Interviewer: A lone tryptophan stands among the largely charged and aliphatic residues of this site on a Rothia cysteine methyltransferase.

The target sequence is: MDDVRVERVLRAVECIPDGSVATYGDIGNVTGESARVIGRVLALWGSTVPWWRVCNSKGEIPGHSAEALELWLADKLPIKAHGSLKLVECRVNVAALKDQVATVLDALESN

The starting antibody Fv is: VH: QVQLQESGPGLVKPSETLSLTCTVSGFSVSPYHWHWVRQAPGKGLEWLGVIKYNGRIYYNTPFTSRLTISVDTSKNQFSLKLSSVTAADTAVYYCARTMIGYLEHWGQGTLVTVSS VL: EIVLTQSPDFQSVTPKEKVTITCRASQSFSLSLHWYQQKPDQSPKLLIKHVMTLASGIPSRFSGSGSGTDFTLTINSLEAEDAATYYCQQSYLSPWTFGQGTKLEIK

Modelled complex:
């Protein structure tokens, strides 16, 4: 996977506003990548972006539950009693995210 | 072609502020991450910090109280200020660009000597 | 902070020999390790990004490998122009760090 595609995904994640989260599919819609590719990019290169703001449709980050919970509490994100995110209360507006990300990504593709 | 050029005074007195500018040609500063790295004479490379495309700044831990990195998009430049310098801050200072963790473009470096 | 320890610190080498430089990380990571060459009075130059991918314009005699905590730069047939100092660098965690350097000289 080339560096430009990886950076596009990472920048989309960095554009998620404080107090908001996105699903892997939401970031996929914004970047033109599959949800599986988003998960792989975050697993390999995501340690320097707010990876805890990207979750599955159940509001979970499998394999990282304890780390994610600490970061969600620090971000004051809404959490269900069993420890997953209340997506309905914090899910990003995907259309707004896509617009915000578009300018950030254009310069990468001019090369 | 991408060119990075460091500029600033080559000699700074102890306790004063070291101030450098990196002028970028061939690309806008906006889409990339911009770093400062230094190298004391005869020593290895030391990462000082980065200003990311979105304006977020990360400093190396020993420098958090003394180091300021800034960007001026209208001049296509980014800058470094290091306060309260000592002889230990004598080094060649490099500016550099990154995308995914590697520094692909470097300036030619400028020597700053801290001496009375 | 991740400490990178290179080995050896210095090596005097004969042209056409194979040279191996190691970089050991204090923490494990996957692909966030890069290699640079620096000749006297010059800026560092990127050789290898992401452990094993050659940077543009770098000769095929250079290669990289490794994973976890152990990474290696290899020069398969040393040329006189390869006399330089070599640095590994990690971008997995802030602050970014470099190895202490490995100086190669020609016998």
């Amino acid at each position: 996977m080339d560096d430009v595609r990886v950076e596009r995904v990472l920048r989309a994640v960095e554009c998620i506003p404080d107090g908001s989260v996105a699903t892997y599919g939401d970031i996929g819609n914004v970047t033109g990548e599959s949800a599986r590719v988003i998960g792989r990019v975050l697993a390999l290169w995501g340690s320097t972006v707010p990876w805890w703001r990207v979750c599955n449709s159940k509001g979970e980050i499998p394999g990282h539950s304890a780390e994610a919970l600490e970061l969600w509490l620090a971000d004051k994100l809404p959490i269900k009693a069993h420890g997953s995110l209340k997506l309905v209360e914090c899910r990003v507006n995907v259309a707004a995210l896509k617009d915000q990300v578009a300018t950030v990504l254009d310069a990468l593709e001019s090369n | 072609q991408v060119q990075l050029q460091e500029s600033g005074p080559g000699l700074v007195k102890p306790s004063e502020t070291l101030s450098l500018t990196c002028t970028v040609s061939g690309f806008s500063v906006s889409p990339y991450h911009w770093h400062w790295v230094r190298q004391a004479p005869g020593k290895g490379l030391e990462w000082l910090g980065v200003i990311k495309y979105n304006g977020r700044i990360y400093y190396n831990t020993p420098f958090t109280s003394r180091l300021t990195i800034s960007v001026d998009t209208s001049k296509n430049q980014f800058s470094l200020k290091l306060s309260s310098v000592t002889a230990a801050d004598t080094a060649v200072y490099y500016c550099a660009r990154t995308m995914i963790g590697y520094l692909e473009h470097w300036g030619q470096g400028t020597l700053v000597t801290v001496s009375s | 902070e991740i400490v990178l320890t290179q080995s050896p610190d210095f090596q005097s080498v004969t042209p056409k020999e194979k040279v191996t430089i190691t970089c050991r990380a204090s923490q494990s990571f996957s692909l966030s390790l890069h290699w640079y060459q620096q000749k006297p009075d010059q800026s560092p130059k990127l050789l290898i990004k992401h452990v094993m991918t050659l940077a543009s314009g770098i000769p095929s005699r250079f290669s990289g490998s490794g994973s976890g905590t152990d990474f290696t730069l290899t020069i398969n047939s040393l040329e006189a122009e390869d006399a330089a100092t070599y640095y590994c660098q990690q971008s997995y965690l802030s602050p970014w760090t470099f190895g202490q350097g490995t100086k190669l000289e020609i016998k």

How should we read the results?

Designer: Every structure and every verdict on binding comes from computation, not measurement. Each round is compared with the reference, the best design so far. Numbering is sequential along each chain; binder residues are marked VH or VL, and the rest are the target's.

Interviewer: We begin with lysine in place of VH Tyr32, a CDR-H1 residue that hydrogen-bonds to Asn111.

Designer: Predicted affinity decreases sharply, and the binder has no reliable placement. Lysine may be hard to accommodate here in this design.

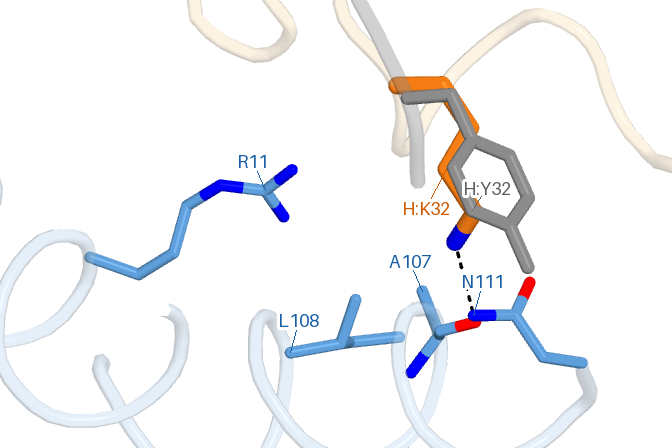
Lysine (orange) in place of VH Tyr32 (gray), with target Arg11, Ala107, Leu108 and Asn111 (blue). Dashes in these pictures mark polar contacts in a single prediction; some don't hold up in repeat predictions, and the text doesn't count them.

Interviewer: What about isoleucine in place of VL Lys49, a framework residue salt-bridged to Asp3?

Designer: That decreases predicted affinity. Isoleucine makes no lasting contact, and a new hydrogen bond from VL His50 to Trp45 apparently cannot replace the charge pair.

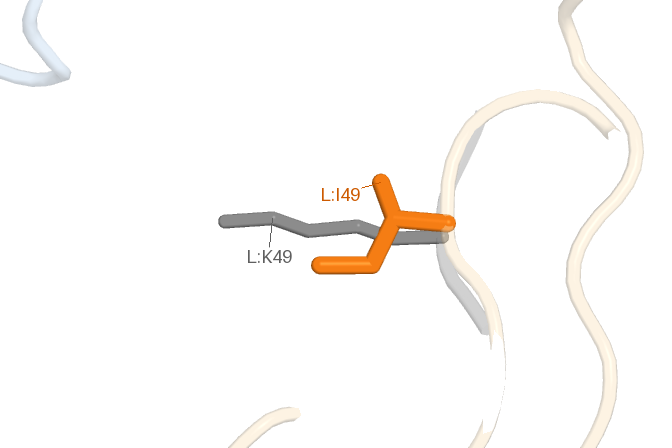
Isoleucine in place of VL Lys49, with the old binder laid onto the new pose.

Interviewer: And leucine in place of VH Tyr32, the partner of Asn111?

Designer: Predicted affinity holds steady. Leucine only grazes Arg11 and Leu108, so the tyrosine's hydrogen bond seems dispensable.

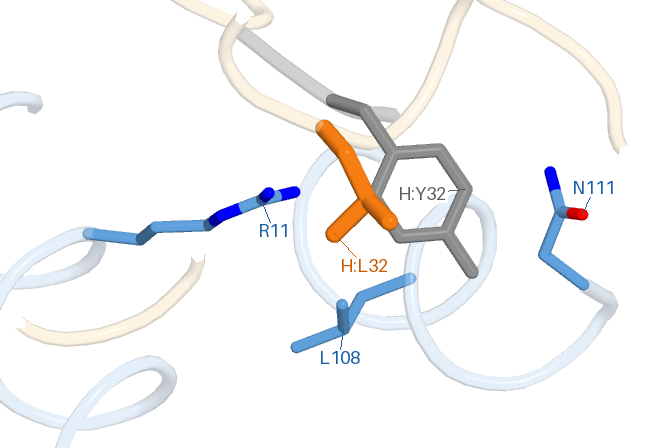
Leucine in place of VH Tyr32, with target Arg11, Leu108 and Asn111.

Interviewer: Now glycine in place of VH Pro31 together with histidine in place of VH Tyr53. The proline touches Ala107 and hydrogen-bonds to Arg11 through its backbone. The tyrosine, in CDR-H2, lies against Arg11, Glu14 and Val104 and hydrogen-bonds to Glu14.

Designer: The pair leaves predicted affinity about the same. Their Ala107 and Val104 contacts go, but both hydrogen bonds survive and histidine still rests on Arg11 and Glu14, which may suffice. VL His50 also gains a bond to Trp45.

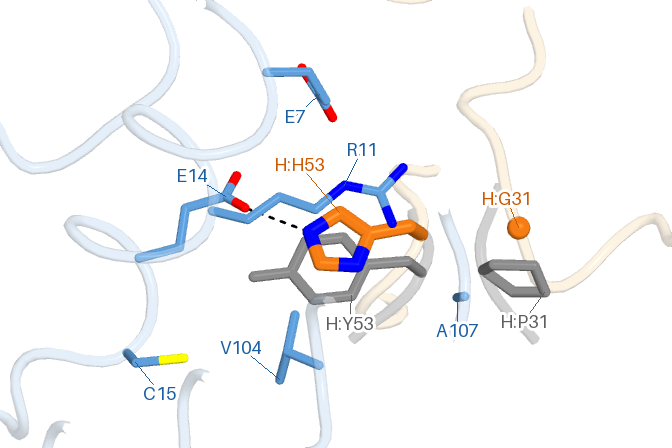
Glycine in place of VH Pro31 and histidine in place of VH Tyr53, with target Arg11, Glu14, Val104 and Ala107.

Interviewer: Suppose glutamine goes in place of VH Tyr53, against Arg11 and Glu14?

Designer: There is a large decrease in predicted affinity, and no trustworthy pose. Glutamine can hydrogen-bond, so the missing feature is probably the flat ring.

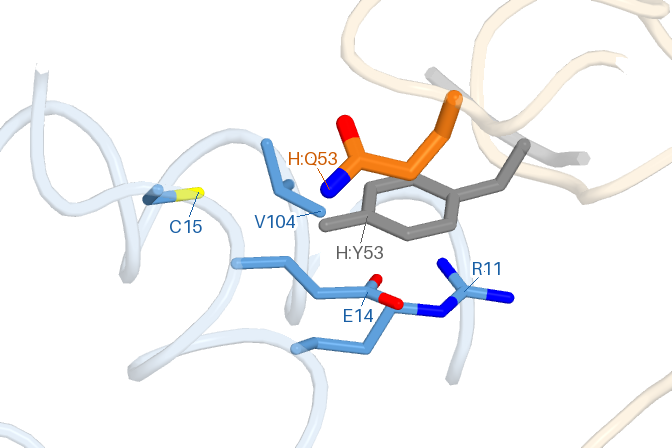
Glutamine in place of VH Tyr53, with target Arg11, Glu14 and Val104.

Interviewer: And arginine in place of that same VH Tyr53?

Designer: Again predicted affinity decreases steeply, with the placement uncertain. Arginine could pair with Glu14, but it lacks an aromatic ring and may repel Arg11.

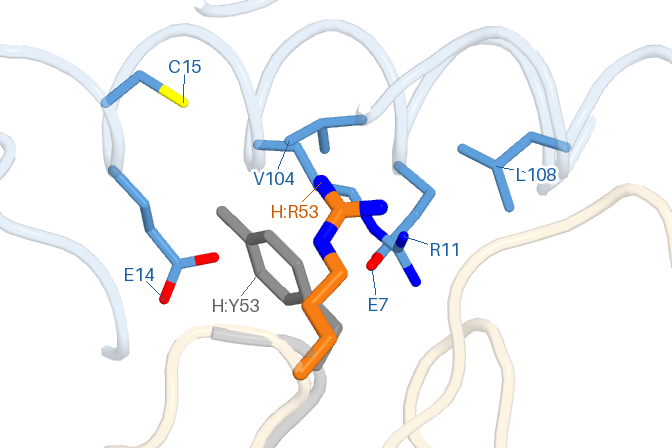
Arginine in place of VH Tyr53, laid onto the earlier pose, with target Arg11, Glu14 and Val104.

Interviewer: In CDR-H3, what of arginine in place of VH Ile100, which touches Asp3, Val6 and Glu7?

Designer: Predicted affinity is essentially unchanged. Arginine keeps those contacts, reaches Trp45 and forms a salt bridge with Asp3. The cost of confining a flexible, charged side chain may cancel the gains.

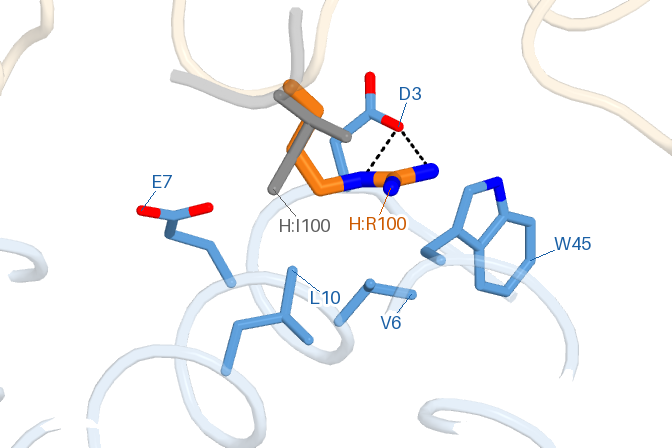
Arginine in place of VH Ile100, with target Asp3, Val6, Glu7 and Trp45.

Interviewer: Next is leucine in place of VL Ser32, a CDR-L1 residue with no stable target contact.

Designer: Predicted affinity increases, and this becomes the reference. Leucine brushes Leu44, Trp45 and Ser47. The contact is light, but a larger nonpolar side chain plausibly helps shield that hydrophobic patch from water.

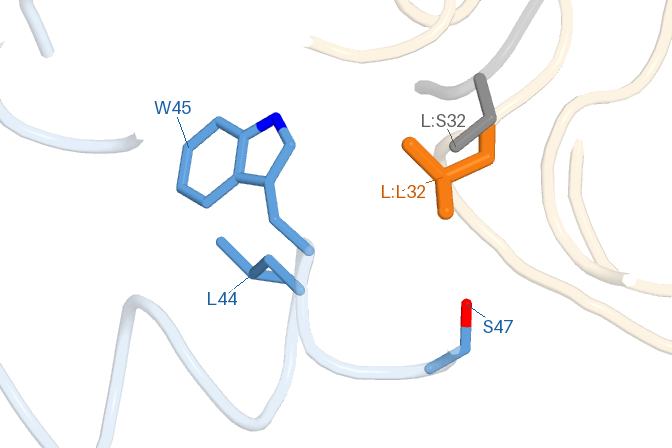
Leucine in place of VL Ser32, with target Leu44, Trp45 and Ser47.

Interviewer: On this reference, how does lysine fare in place of VH Tyr32, which rests against Asn111?

Designer: Predicted affinity decreases greatly. No dependable pose emerges, so a poorly compensated charge is only a possible explanation.

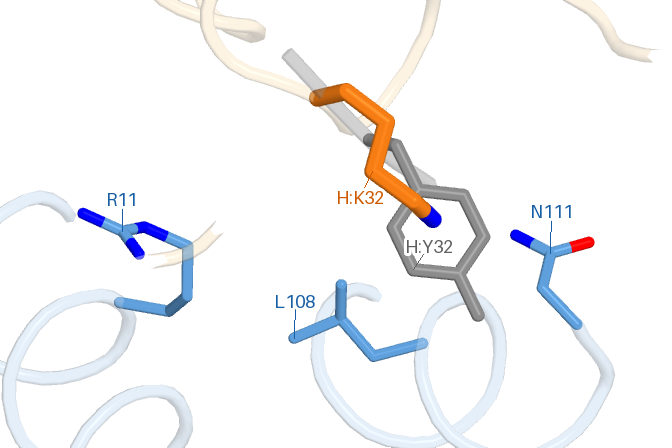
Lysine in place of VH Tyr32, with target Arg11, Leu108 and Asn111.

Interviewer: What about phenylalanine in place of VL Leu31, which sits on Leu44 and Trp45?

Designer: It makes no real difference to predicted affinity. The ring covers the same residues, while VH Met99 gains contacts with Val4 and Leu108. Either hydrophobic side chain seems to serve.

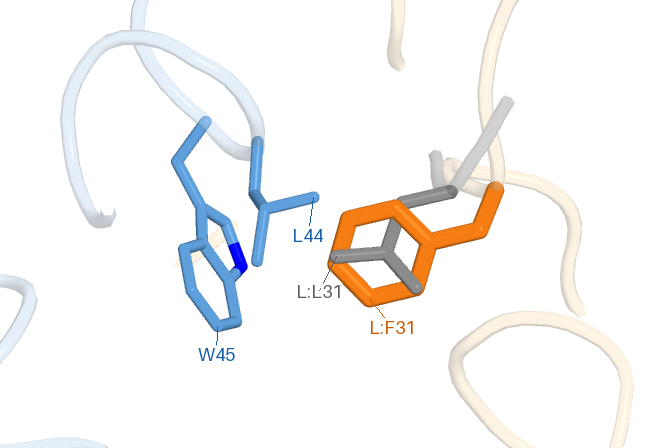
Phenylalanine in place of VL Leu31, with target Leu44 and Trp45.

Interviewer: And valine in place of VH Ile100, now touching Asp3, Val6, Glu7 and Trp45?

Designer: Predicted affinity stays level. Valine loses only Glu7, so a shorter branched side chain appears adequate.

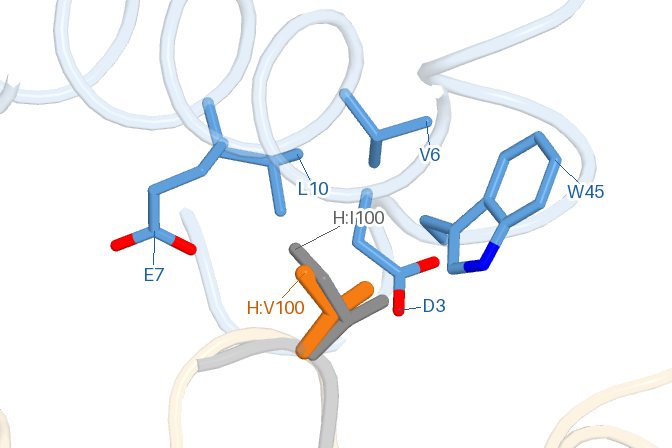
Valine in place of VH Ile100, with target Asp3, Val6, Glu7 and Trp45.

Interviewer: Consider tryptophan in place of VH Tyr102, in CDR-H3, which both touches Asp3 and hydrogen-bonds to it.

Designer: Here predicted affinity decreases. Tryptophan meets Asp3 without the bond, suggesting that the hydroxyl matters. Other contacts shift too: VH Tyr32 leaves Asn111 and VH Ile100 leaves Glu7, while VH Pro31 gains Leu108 and VH Met99 gains Val4.

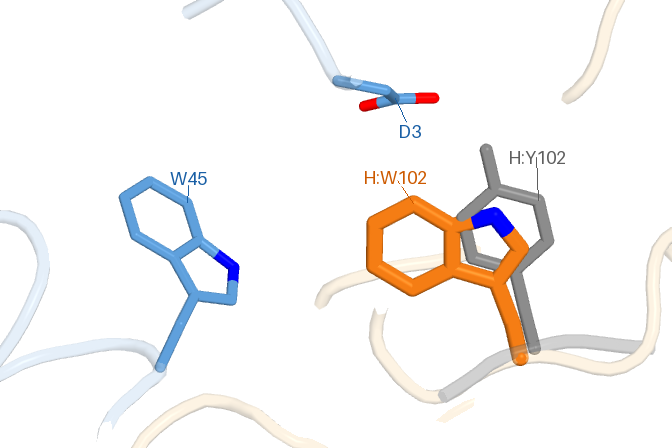
Tryptophan in place of VH Tyr102, with target Asp3 and Trp45.

Interviewer: In the same loop, what about glutamate in place of VH Thr98, which has no consistent target contact?

Designer: An increase in predicted affinity makes this the reference. Glutamate stays off the target too. VH Phe27 gains Asn111 and VH Pro31 gains Ala107 and Leu108, but hydrogen bonds from VH His33 to Glu7 and VH Tyr53 to Glu14 go, as does VH Tyr102's packing against Asp3. These contacts don't clearly explain the gain, which may be indirect.

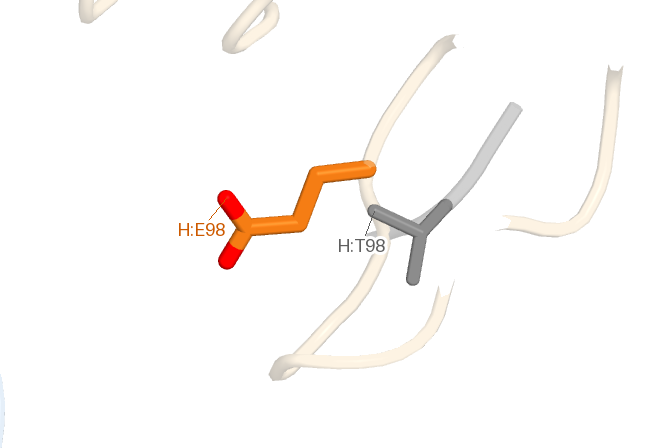
Glutamate in place of VH Thr98, with no target residue near enough to draw.

Interviewer: Now histidine in place of VH Tyr53, alone. The tyrosine currently touches Arg11, Glu14 and Val104 and bonds to the backbones of Arg11 and Cys15.

Designer: Predicted affinity barely moves, so tyrosine stays. Histidine keeps just the packing against Arg11 and Glu14, which again points to the ring.

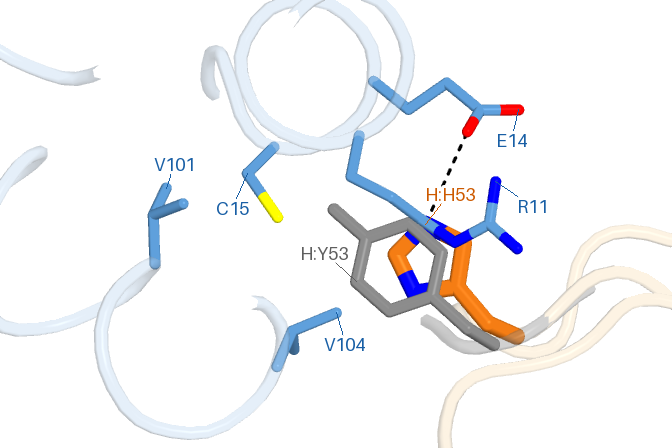
Histidine in place of VH Tyr53, with target Arg11, Glu14, Cys15 and Val104.

Interviewer: And methionine in place of VH Ile100, which contacts Asp3, Val6, Glu7 and Trp45, its backbone bonding to Glu7?

Designer: Predicted affinity decreases. All those contacts persist, so they offer no explanation.

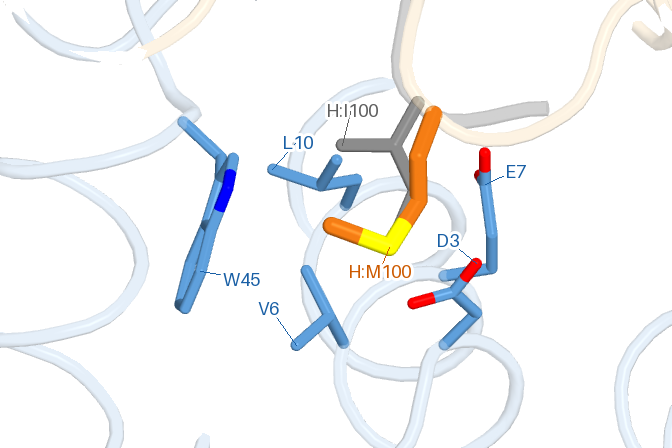
Methionine in place of VH Ile100, with target Asp3, Val6, Glu7 and Trp45.

Interviewer: What of glutamine in place of VH His33, in CDR-H1, which lies against Arg11 and hydrogen-bonds to it and Glu14?

Designer: The edit decreases predicted affinity. Glutamine holds Arg11 but drops Glu14, while VH Tyr53 gains packing with Cys15 and VH Tyr102 with Asp3. The lost bond or the lost rigid ring may be responsible.

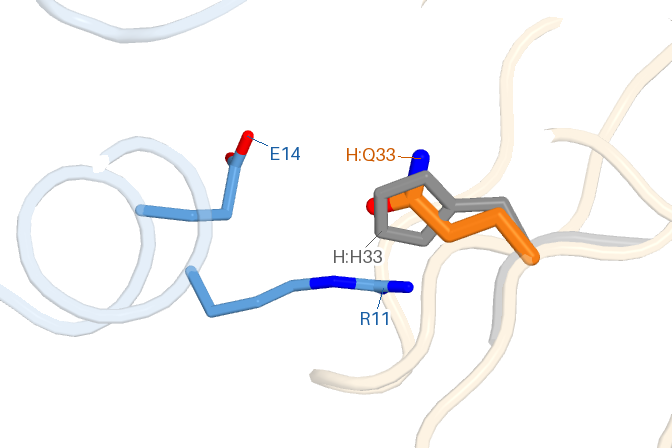
Glutamine in place of VH His33, with target Arg11 and Glu14.

Interviewer: Take lysine in place of VH Tyr32 together with histidine in place of VH Tyr53. The former tyrosine touches Leu108 and bonds to Asn111; the latter engages Arg11, Glu14, Cys15 and Val104.

Designer: Predicted affinity increases, and both edits enter the reference. Lysine forms a salt bridge with Glu7 and touches Leu108. Histidine meets Arg11, Glu14 and Val104 and hydrogen-bonds to Glu14. VH Phe27 gains Leu108 and VH Ile100 gains Leu10, while bonds from VH His33 to Arg11 and VH Ile100 to Glu7 disappear.

Histidine alone is neutral, so the salt bridge probably contributes. Since lysine fares badly in earlier rounds, it may need VH His53, VH Glu98 or both.

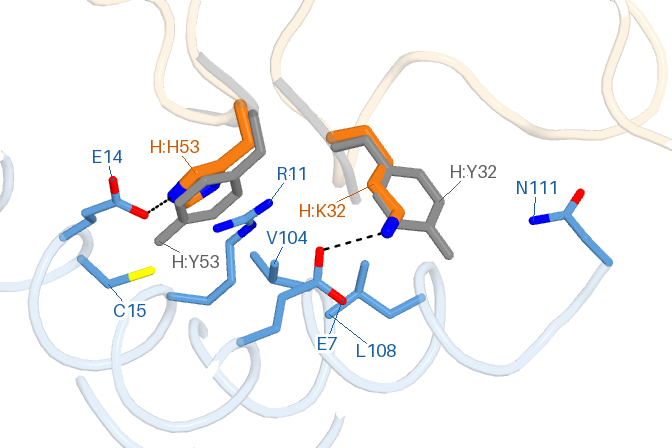
Lysine in place of VH Tyr32 and histidine in place of VH Tyr53, with target Glu7, Arg11, Glu14 and Leu108.

Interviewer: Which design is best overall?

Designer: That one, carrying VL Leu32 and VH Lys32, His53 and Glu98. Its predicted affinity is far above the start's, and its interface is confidently modelled.

Its sequence is: VH: QVQLQESGPGLVKPSETLSLTCTVSGFSVSPKHWHWVRQAPGKGLEWLGVIKHNGRIYYNTPFTSRLTISVDTSKNQFSLKLSSVTAADTAVYYCAREMIGYLEHWGQGTLVTVSS VL: EIVLTQSPDFQSVTPKEKVTITCRASQSFSLLLHWYQQKPDQSPKLLIKHVMTLASGIPSRFSGSGSGTDFTLTINSLEAEDAATYYCQQSYLSPWTFGQGTKLEIK

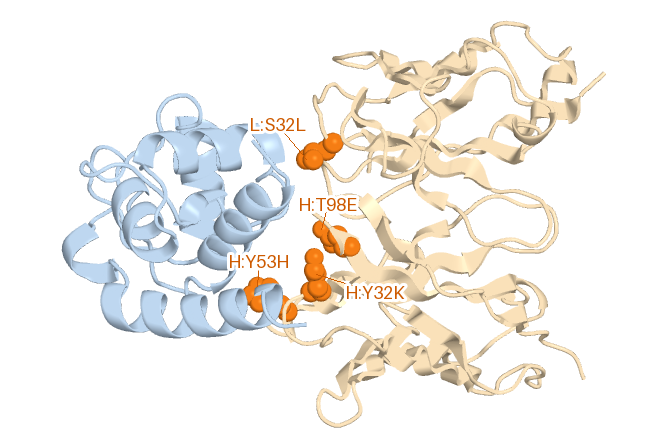
The whole final complex, with the target pale blue, the binder pale orange and side chains that differ from the start as orange spheres.

Interviewer: So what does this target want from a binder?

Designer: The predictions favor positive partners for its acids: VL Lys49 for Asp3, VH Lys32 for Glu7 in the final setting and, though never varied, VH Lys52 for Glu14 and VH Arg56 for Asp18. They favor rings against Arg11, with histidine at VH 33 and histidine or tyrosine at VH 53, and a hydrogen bond from VH Tyr102 to Asp3. Hydrophobic side chains at VL 31 and 32 suit Leu44 and Trp45, while VH 100 covers Asp3 and Val6 about equally well as isoleucine, valine or arginine.

They disfavor glutamine or arginine at VH 53, glutamine at VH 33, methionine at VH 100, tryptophan at VH 102, isoleucine at VL 49, and lysine at VH 32 without its accompanying VH edits.